# Fitting a nanobody to a helical face of 6-carboxy-5,6,7,8-tetrahydropterin synthase

The surface covered by this nanobody was mostly helical, with acidic side chains scattered around a hydrophobic patch of valine, alanine and leucine. It belonged to 6-carboxy-5,6,7,8-tetrahydropterin synthase from Caldilineae. All structures and binding outcomes here were computed, and none was checked by experiment.

Target sequence: MYTLAIRRSFIAQRLPAAGGREGGLRSHHYLAEFMLEGEGLDSNGYLVDFEDLGVQVEAVIDAFRDQTLDEIDAFAGLHPSIELFSRILCQRLDDLLYAPNVAAISIKLWEDEQAWAAYDLERA

Starting nanobody: EVQLVESGGGLVQTGDSLRLSCAASGSLSSRALWAWFRQAPGKQRELVARVYGEDNTKYADFAKVRFTISRDTAKQTVYLQMSSLRPEDTAVYYCAVLDSDGSYWGQGTQVTVSS

Co-folded model of the target and the binder:
Amino acid sequence: MYTLAIRRSFIAQRLPAAGGREGGLRSHHYLAEFMLEGEGLDSNGYLVDFEDLGVQVEAVIDAFRDQTLDEIDAFAGLHPSIELFSRILCQRLDDLLYAPNVAAISIKLWEDEQAWAAYDLERA
Amino acid sequence: EVQLVESGGGLVQTGDSLRLSCAASGSLSSRALWAWFRQAPGKQRELVARVYGEDNTKYADFAKVRFTISRDTAKQTVYLQMSSLRPEDTAVYYCAVLDSDGSYWGQGTQVTVSS
Repeated sequence: MYTLAIRRSFIAQRLPAAGGREGGLRSHHYLAEFMLEGEGLDSNGYLVDFEDLGVQVEAVIDAFRDQTLDEIDAFAGLHPSIELFSRILCQRLDDLLYAPNVAAISIKLWEDEQAWAAYDLERA
Repeated sequence: EVQLVESGGGLVQTGDSLRLSCAASGSLSSRALWAWFRQAPGKQRELVARVYGEDNTKYADFAKVRFTISRDTAKQTVYLQMSSLRPEDTAVYYCAVLDSDGSYWGQGTQVTVSS
């Protein structure tokens, strides 16, 4: 299996989970790492074209950059935890990504230097 | 919510040209990613072309010379100009968009190229 990854950082806002501080939107600096796995390379020796992957990843992240996550319908009224957010990001990349060599997509999402969650998706 | 409607398909002959259109009902971001896919009978759906932003385009190898994707942001419409059509281009062509609210797919338009 070949593996490659691309990282993007972005800022978004959310409310505190416990409701501890009233009216307190907080900015979070997220780091998203999208990992692609597959067995085949193209004629240029690439699993995917990094420039094209970068465009697709930017399109996915752009929906959330500088937004208040609590107001985004994709979270379905749930707290925008990094567990849920990682699933949403992974699934959105999978929706339109054309990469026939890629068998699996996963994301690792940090909300700070020490905490991350991941979601793994096998492609059909 | 957003709906995508493709038009412009039909039956044509080898060598003909055809222009597909896809119009969105509802607001999309100017930074949405638009794509054309196609699916021939018995085959998996494949990318034809995509455009992100104003002019960041990508084409499948079979499309690089013969097809052109373009968009009209004011009309919320994307086009696929197809030239020198061949029988192997016969497929249902789908419009897709990745926007801030998620991904959207049209119902598809049939293109049939006879010899």

Residues are numbered sequentially along each chain, without an antibody numbering scheme. A script made each mutant from the baseline, the best design so far, and edits were carried forward only when the mutant ranked higher.

## CDR2 and the target's acidic helix

The first mutant was Tyr52Trp/Val97Pro. Binder Tyr52 lay against target Val55 and Ala59, while Val97 in CDR3 only grazed target Leu96. The result was a large predicted loss, and the complex could not be modelled reliably. Tryptophan may have been too bulky, or proline may have distorted the base of CDR3.

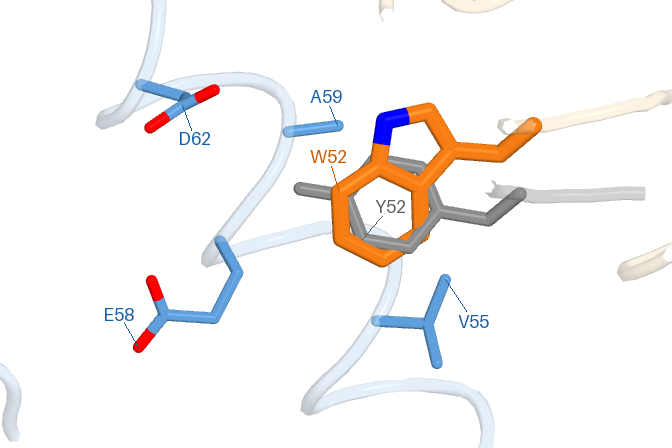
Tyr52Trp near target Val55, Glu58, Ala59 and Asp62, with the old side chain in gray, the new one in orange and target residues in blue. Dashes in these pictures mark polar contacts in a single prediction; a bond that most other predictions lack is treated as absent in the text.

Asn56Arg changed a CDR2 residue that rested on target Val55. Predicted binding was improved, and this became the baseline. Arg56 formed a salt bridge with target Glu58, and binder Tyr52 gained a hydrogen bond to target Asp62. A long, positive side chain probably suited this acidic stretch.

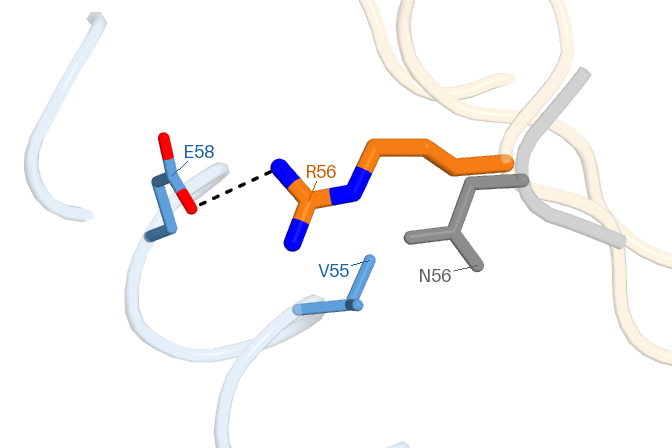
Asn56Arg beside target Val55 and Glu58.

Asn replaced another CDR2 residue in Arg50Asn, where the arginine had paired with target Asp52 and leaned on Val55. The mutant ranked far lower. Asn50 merely brushed target Gln56, apparently lacking both the reach and the charge to do the same job.

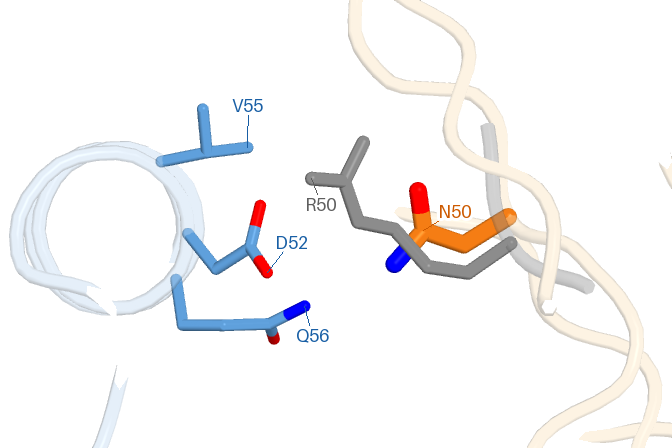
Arg50Asn with target Asp52, Val55 and Gln56.

Arg50Leu/Ala96Leu replaced that arginine again, along with a CDR3 alanine that sat against target Leu96. Predicted binding was sharply reduced. Binder Leu50 reached target Leu96, but the new CDR3 leucine made little contact. Despite some added packing elsewhere, the salt bridges to target Asp52 and Asp49 disappeared, as did the hydrogen bond to Asp62. Hydrophobic contact seemed a poor substitute for these polar links, though either edit could have contributed.

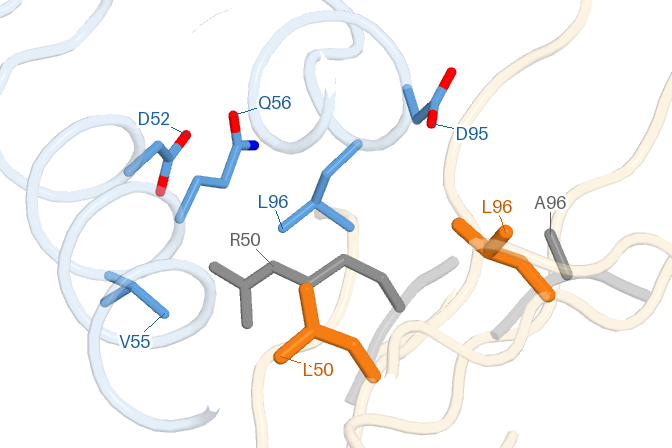
Arg50Leu/Ala96Leu among target Asp52, Val55, Gln56, Asp95 and Leu96.

## Around target Ala59

In Leu33Glu/Ser103Thr, the original CDR1 leucine touched target Ala59, and the CDR3 serine hydrogen-bonded to target Asp95. This pair ranked far below the baseline and gave no dependable binding geometry. Burying a carboxylate against an acidic helix could have been costly, but this mutant alone could not separate the two edits.

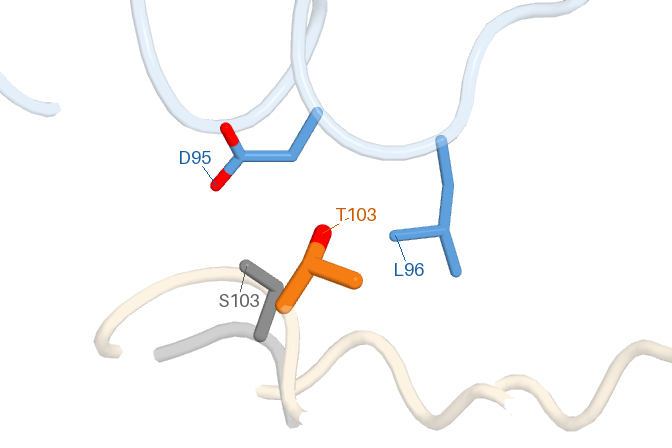
Ser103Thr near target Asp95 and Leu96, with the mutant laid onto the earlier design's pose.

Leu33Arg changed only the leucine over target Ala59. It was predicted to bind much more weakly, and its placement on the target was uncertain. Although the surrounding surface was acidic, this spot appeared to need a nonpolar side chain of moderate size.

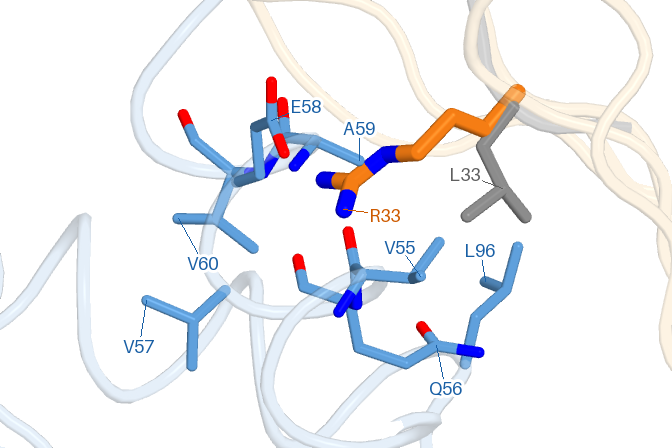
Leu33Arg overlaid on the earlier design's pose, with target Val55 through Val60 and Leu96.

Tyr52His swapped the CDR2 ring that covered target Val55, Glu58 and Ala59 and hydrogen-bonded to Asp62. A large predicted loss followed, with no trustworthy model of the complex. Histidine is shorter and probably could not supply both tyrosine's packing and its distant hydrogen bond.

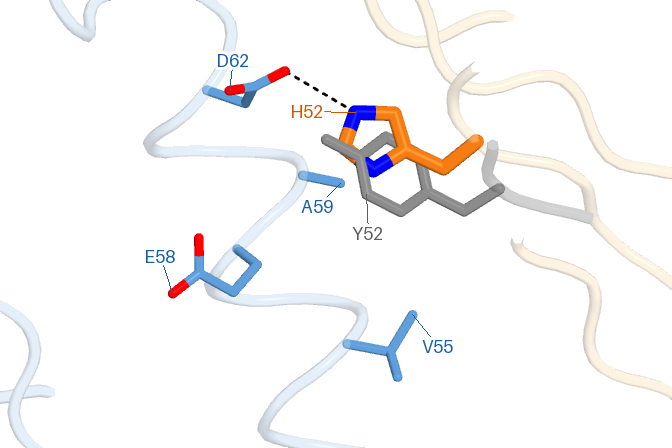
Tyr52His facing target Val55, Glu58, Ala59 and Asp62.

## The charged rim and nearby packing

Ser100Arg/Asp101Arg altered the CDR3 tip. Binder Ser100 touched target Ala63 and made a backbone hydrogen bond to Arg92, while binder Asp101 sat near the like charge of target Asp73. Predicted binding was essentially unchanged. Arg100 kept the serine's contacts and added a hydrogen bond to target Gln67, and Arg101 bonded through its backbone to target Arg92. These favorable-looking contacts did not explain the lack of a gain.

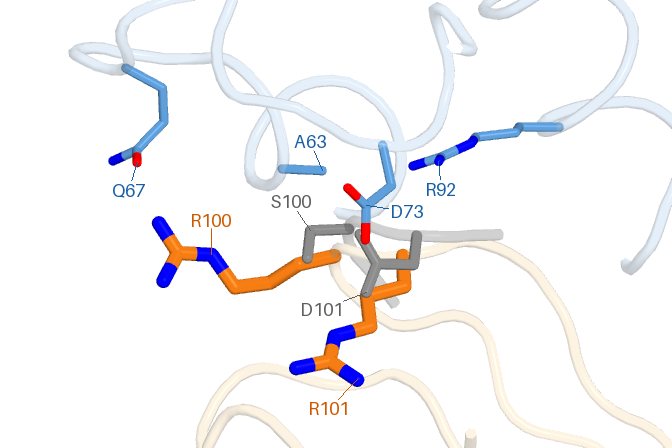
Ser100Arg/Asp101Arg with target Ala63, Gln67, Asp73 and Arg92.

Arg31Asn replaced a CDR1 arginine that formed a salt bridge with target Asp62. The mutant ranked about level with the baseline, although Asn31 found no lasting partner. The bridge may have been worth little, as is common for charge pairs exposed to water.

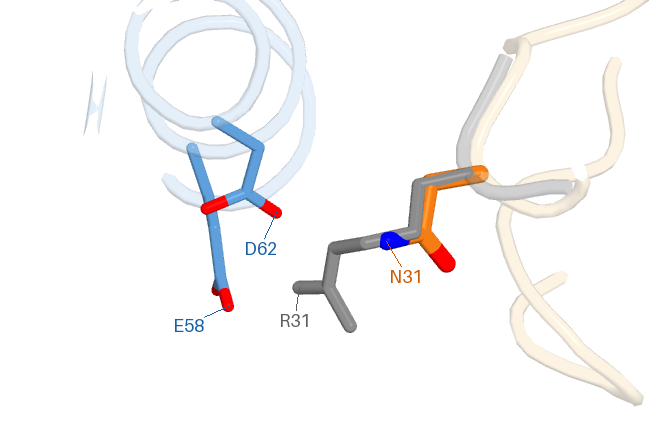
Arg31Asn near target Glu58 and Asp62.

Leu98Gln changed a CDR3 leucine nestled against target Ala59, Val60 and Arg92. There was no clear predicted gain or loss. Gln98 contacted target Arg92 and Leu96 and hydrogen-bonded to the Arg92 backbone, perhaps making up for the packing it gave up.

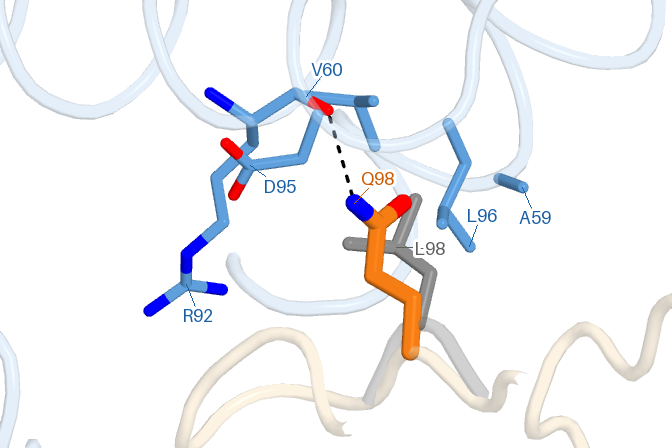
Leu98Gln among target Ala59, Val60, Arg92, Asp95 and Leu96.

Lys58Tyr replaced the CDR2 lysine that paired with target Asp49 and lay against Asp52. Expected affinity stayed about the same. Tyr58 hydrogen-bonded to target Asp49 and packed along Asp49, Glu51 and Asp52, suggesting that a polar ring could stand in for the positive charge.

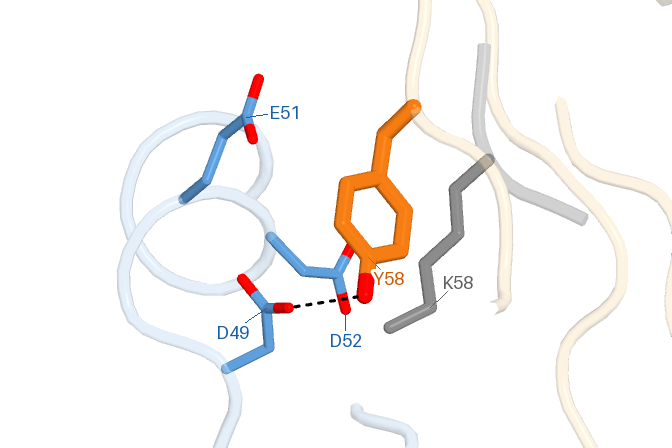
Lys58Tyr beside target Asp49, Glu51 and Asp52.

## CDR1, CDR3 and the helix bearing target Arg92

Arg31Met/Asp99Tyr changed the arginine paired with target Asp62 and a CDR3 aspartate whose backbone bonded to target Arg92. The combination was expected to reduce affinity greatly, and no convincing bound arrangement emerged. Since Arg31Asn had been tolerated, the bulky Tyr99 was the likelier cause, although methionine was never tried alone.

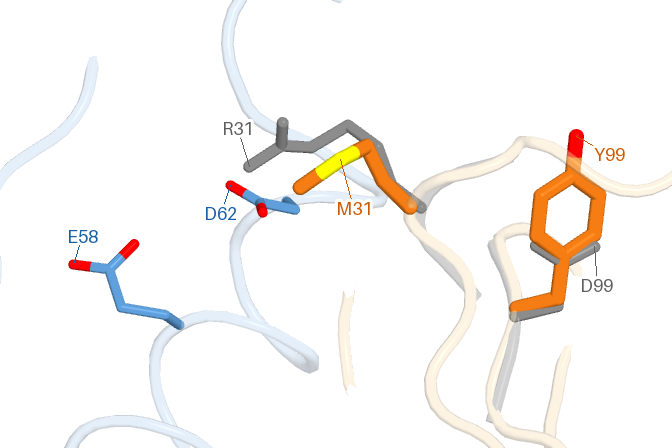
Arg31Met/Asp99Tyr with target Glu58 and Asp62.

Gly102Val added a side chain where CDR3 only skimmed target Arg92. It ranked far lower and could not be placed with confidence. Glycine permits backbone angles that valine strongly disfavors, so it may have shaped the loop while contributing little direct contact.

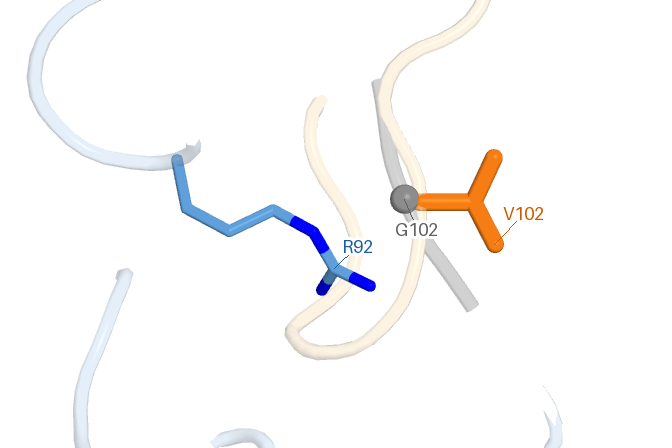
Gly102Val near target Arg92, superimposed on the earlier design's pose.

Leu33Arg/Ser100Tyr replaced the leucine on target Ala59 and the serine that met target Ala63 and Arg92. Predicted binding fell steeply, leaving no reliable contacts to inspect. Leu33Arg had done likewise by itself, so the result said little about Tyr100.

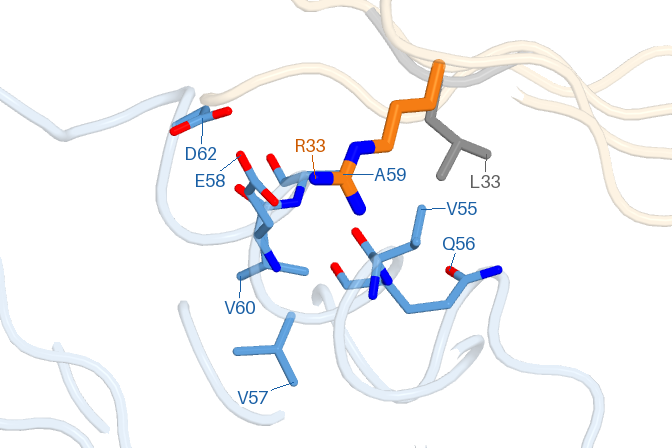
Leu33Arg laid onto the earlier design's pose, with target Val55 through Val60 and Asp62.

Ser103Thr then appeared alone, at the serine that touched and hydrogen-bonded to target Asp95. The mutant was predicted to bind more tightly and became the baseline. Thr103 preserved both interactions and also reached target Leu96, plausibly through its extra methyl group. In hindsight, Leu33Glu probably caused the predicted loss when those two edits came together.

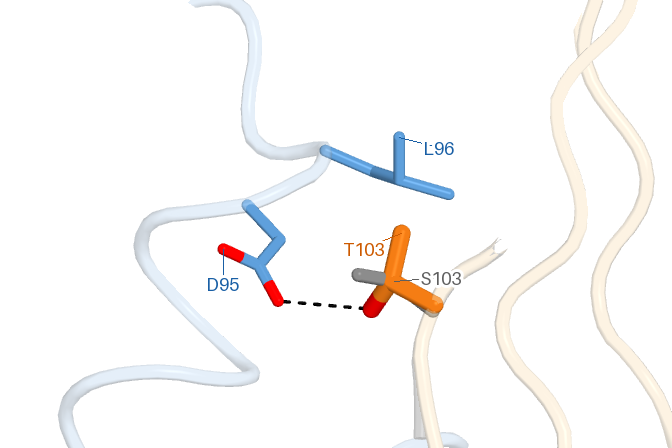
Ser103Thr against target Asp95 and Leu96.

Asp99Thr/Ser100Ala changed two CDR3 residues whose backbones bonded to target Arg92, with the serine also touching Ala63. This brought a predicted gain, and both edits joined the baseline. The backbone bonds survived, and Ala100 settled against target Ala63, Phe64 and Ile72. Binder Asp101 gained a hydrogen bond to the backbone of target Asp73, while binder Leu98 traded contact with target Ala59 for Leu96. A less polar loop may have seated more snugly, but neither edit could be credited alone.

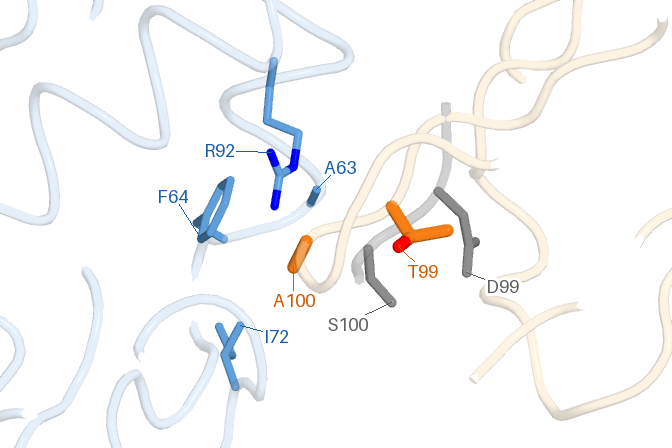
Asp99Thr/Ser100Ala with target Ala63, Phe64, Ile72 and Arg92.

## The outer edge of CDR2

Arg56Asn/Lys58Arg restored the original residue at binder position 56, where arginine by now made only glancing contact with target Val55 and Glu58. It also replaced the lysine that bridged to target Asp49 and touched Asp52. The ranking hardly moved, so the baseline stood. Asn56 rested on target Val55, and Arg58 on target Asp52 without the Asp49 bridge. Arg56 may have mattered less once its own salt bridge had faded, though the paired edit left that uncertain.

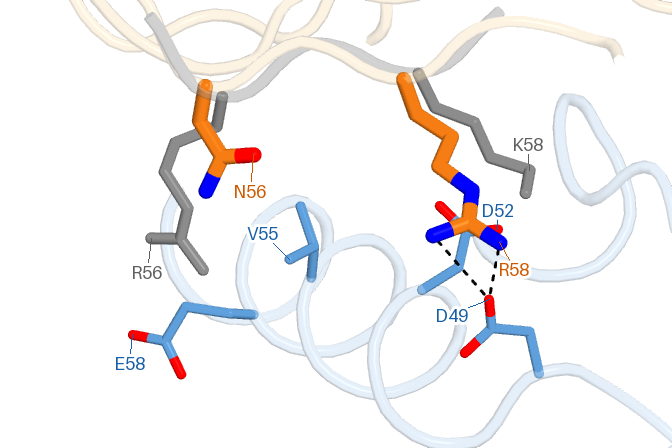
Arg56Asn/Lys58Arg near target Asp49, Asp52, Val55 and Glu58.

## The whole interface

The best design carried Asn56Arg/Asp99Thr/Ser100Ala/Ser103Thr. It ranked far higher than the starting nanobody, and its interface was predicted with confidence.

Final nanobody: EVQLVESGGGLVQTGDSLRLSCAASGSLSSRALWAWFRQAPGKQRELVARVYGEDRTKYADFAKVRFTISRDTAKQTVYLQMSSLRPEDTAVYYCAVLTADGTYWGQGTQVTVSS

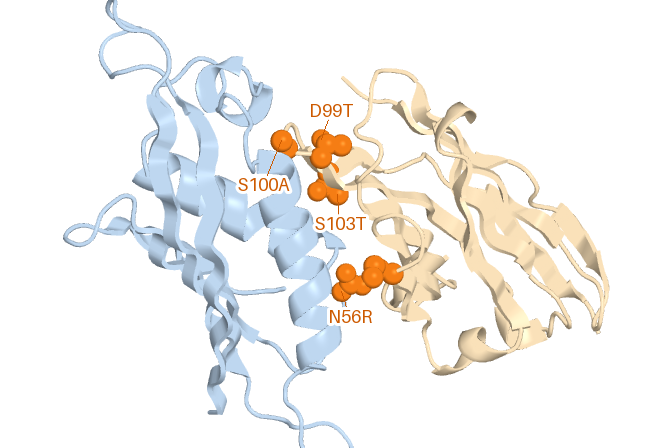
The final complex, with the target in pale blue, the binder in pale orange and side chains that differ from the start as orange spheres.

Along the target's acidic helix, the predictions favored three binder anchors: nonpolar Leu33 over target Ala59, long and positive Arg50 at target Asp52, and Tyr52 with its ring on the helix and its hydroxyl toward target Asp62. Every mutant that changed one ranked far lower. Binder positions 31, 58 and 98 each accepted a neutral polar replacement, and arginine at 56 helped when introduced, although its salt bridge did not persist.

In CDR3, the predictions favored small side chains: threonine at 99 with alanine at 100, glycine at 102, and threonine at 103 against target Asp95 and Leu96, with the loop's backbone bonded to target Arg92. The binder's framework also contributed, through Phe37 and Trp105 on target Leu96 and through Glu46 and Leu47 on target Tyr98, though these were never varied.

The predictions argued against charge at binder position 33, shorter neutral residues at 50, histidine at 52 and a branched side chain at 102. They favored keeping the anchors and adding modest nonpolar contact from CDR3 while preserving its hydrogen bonds.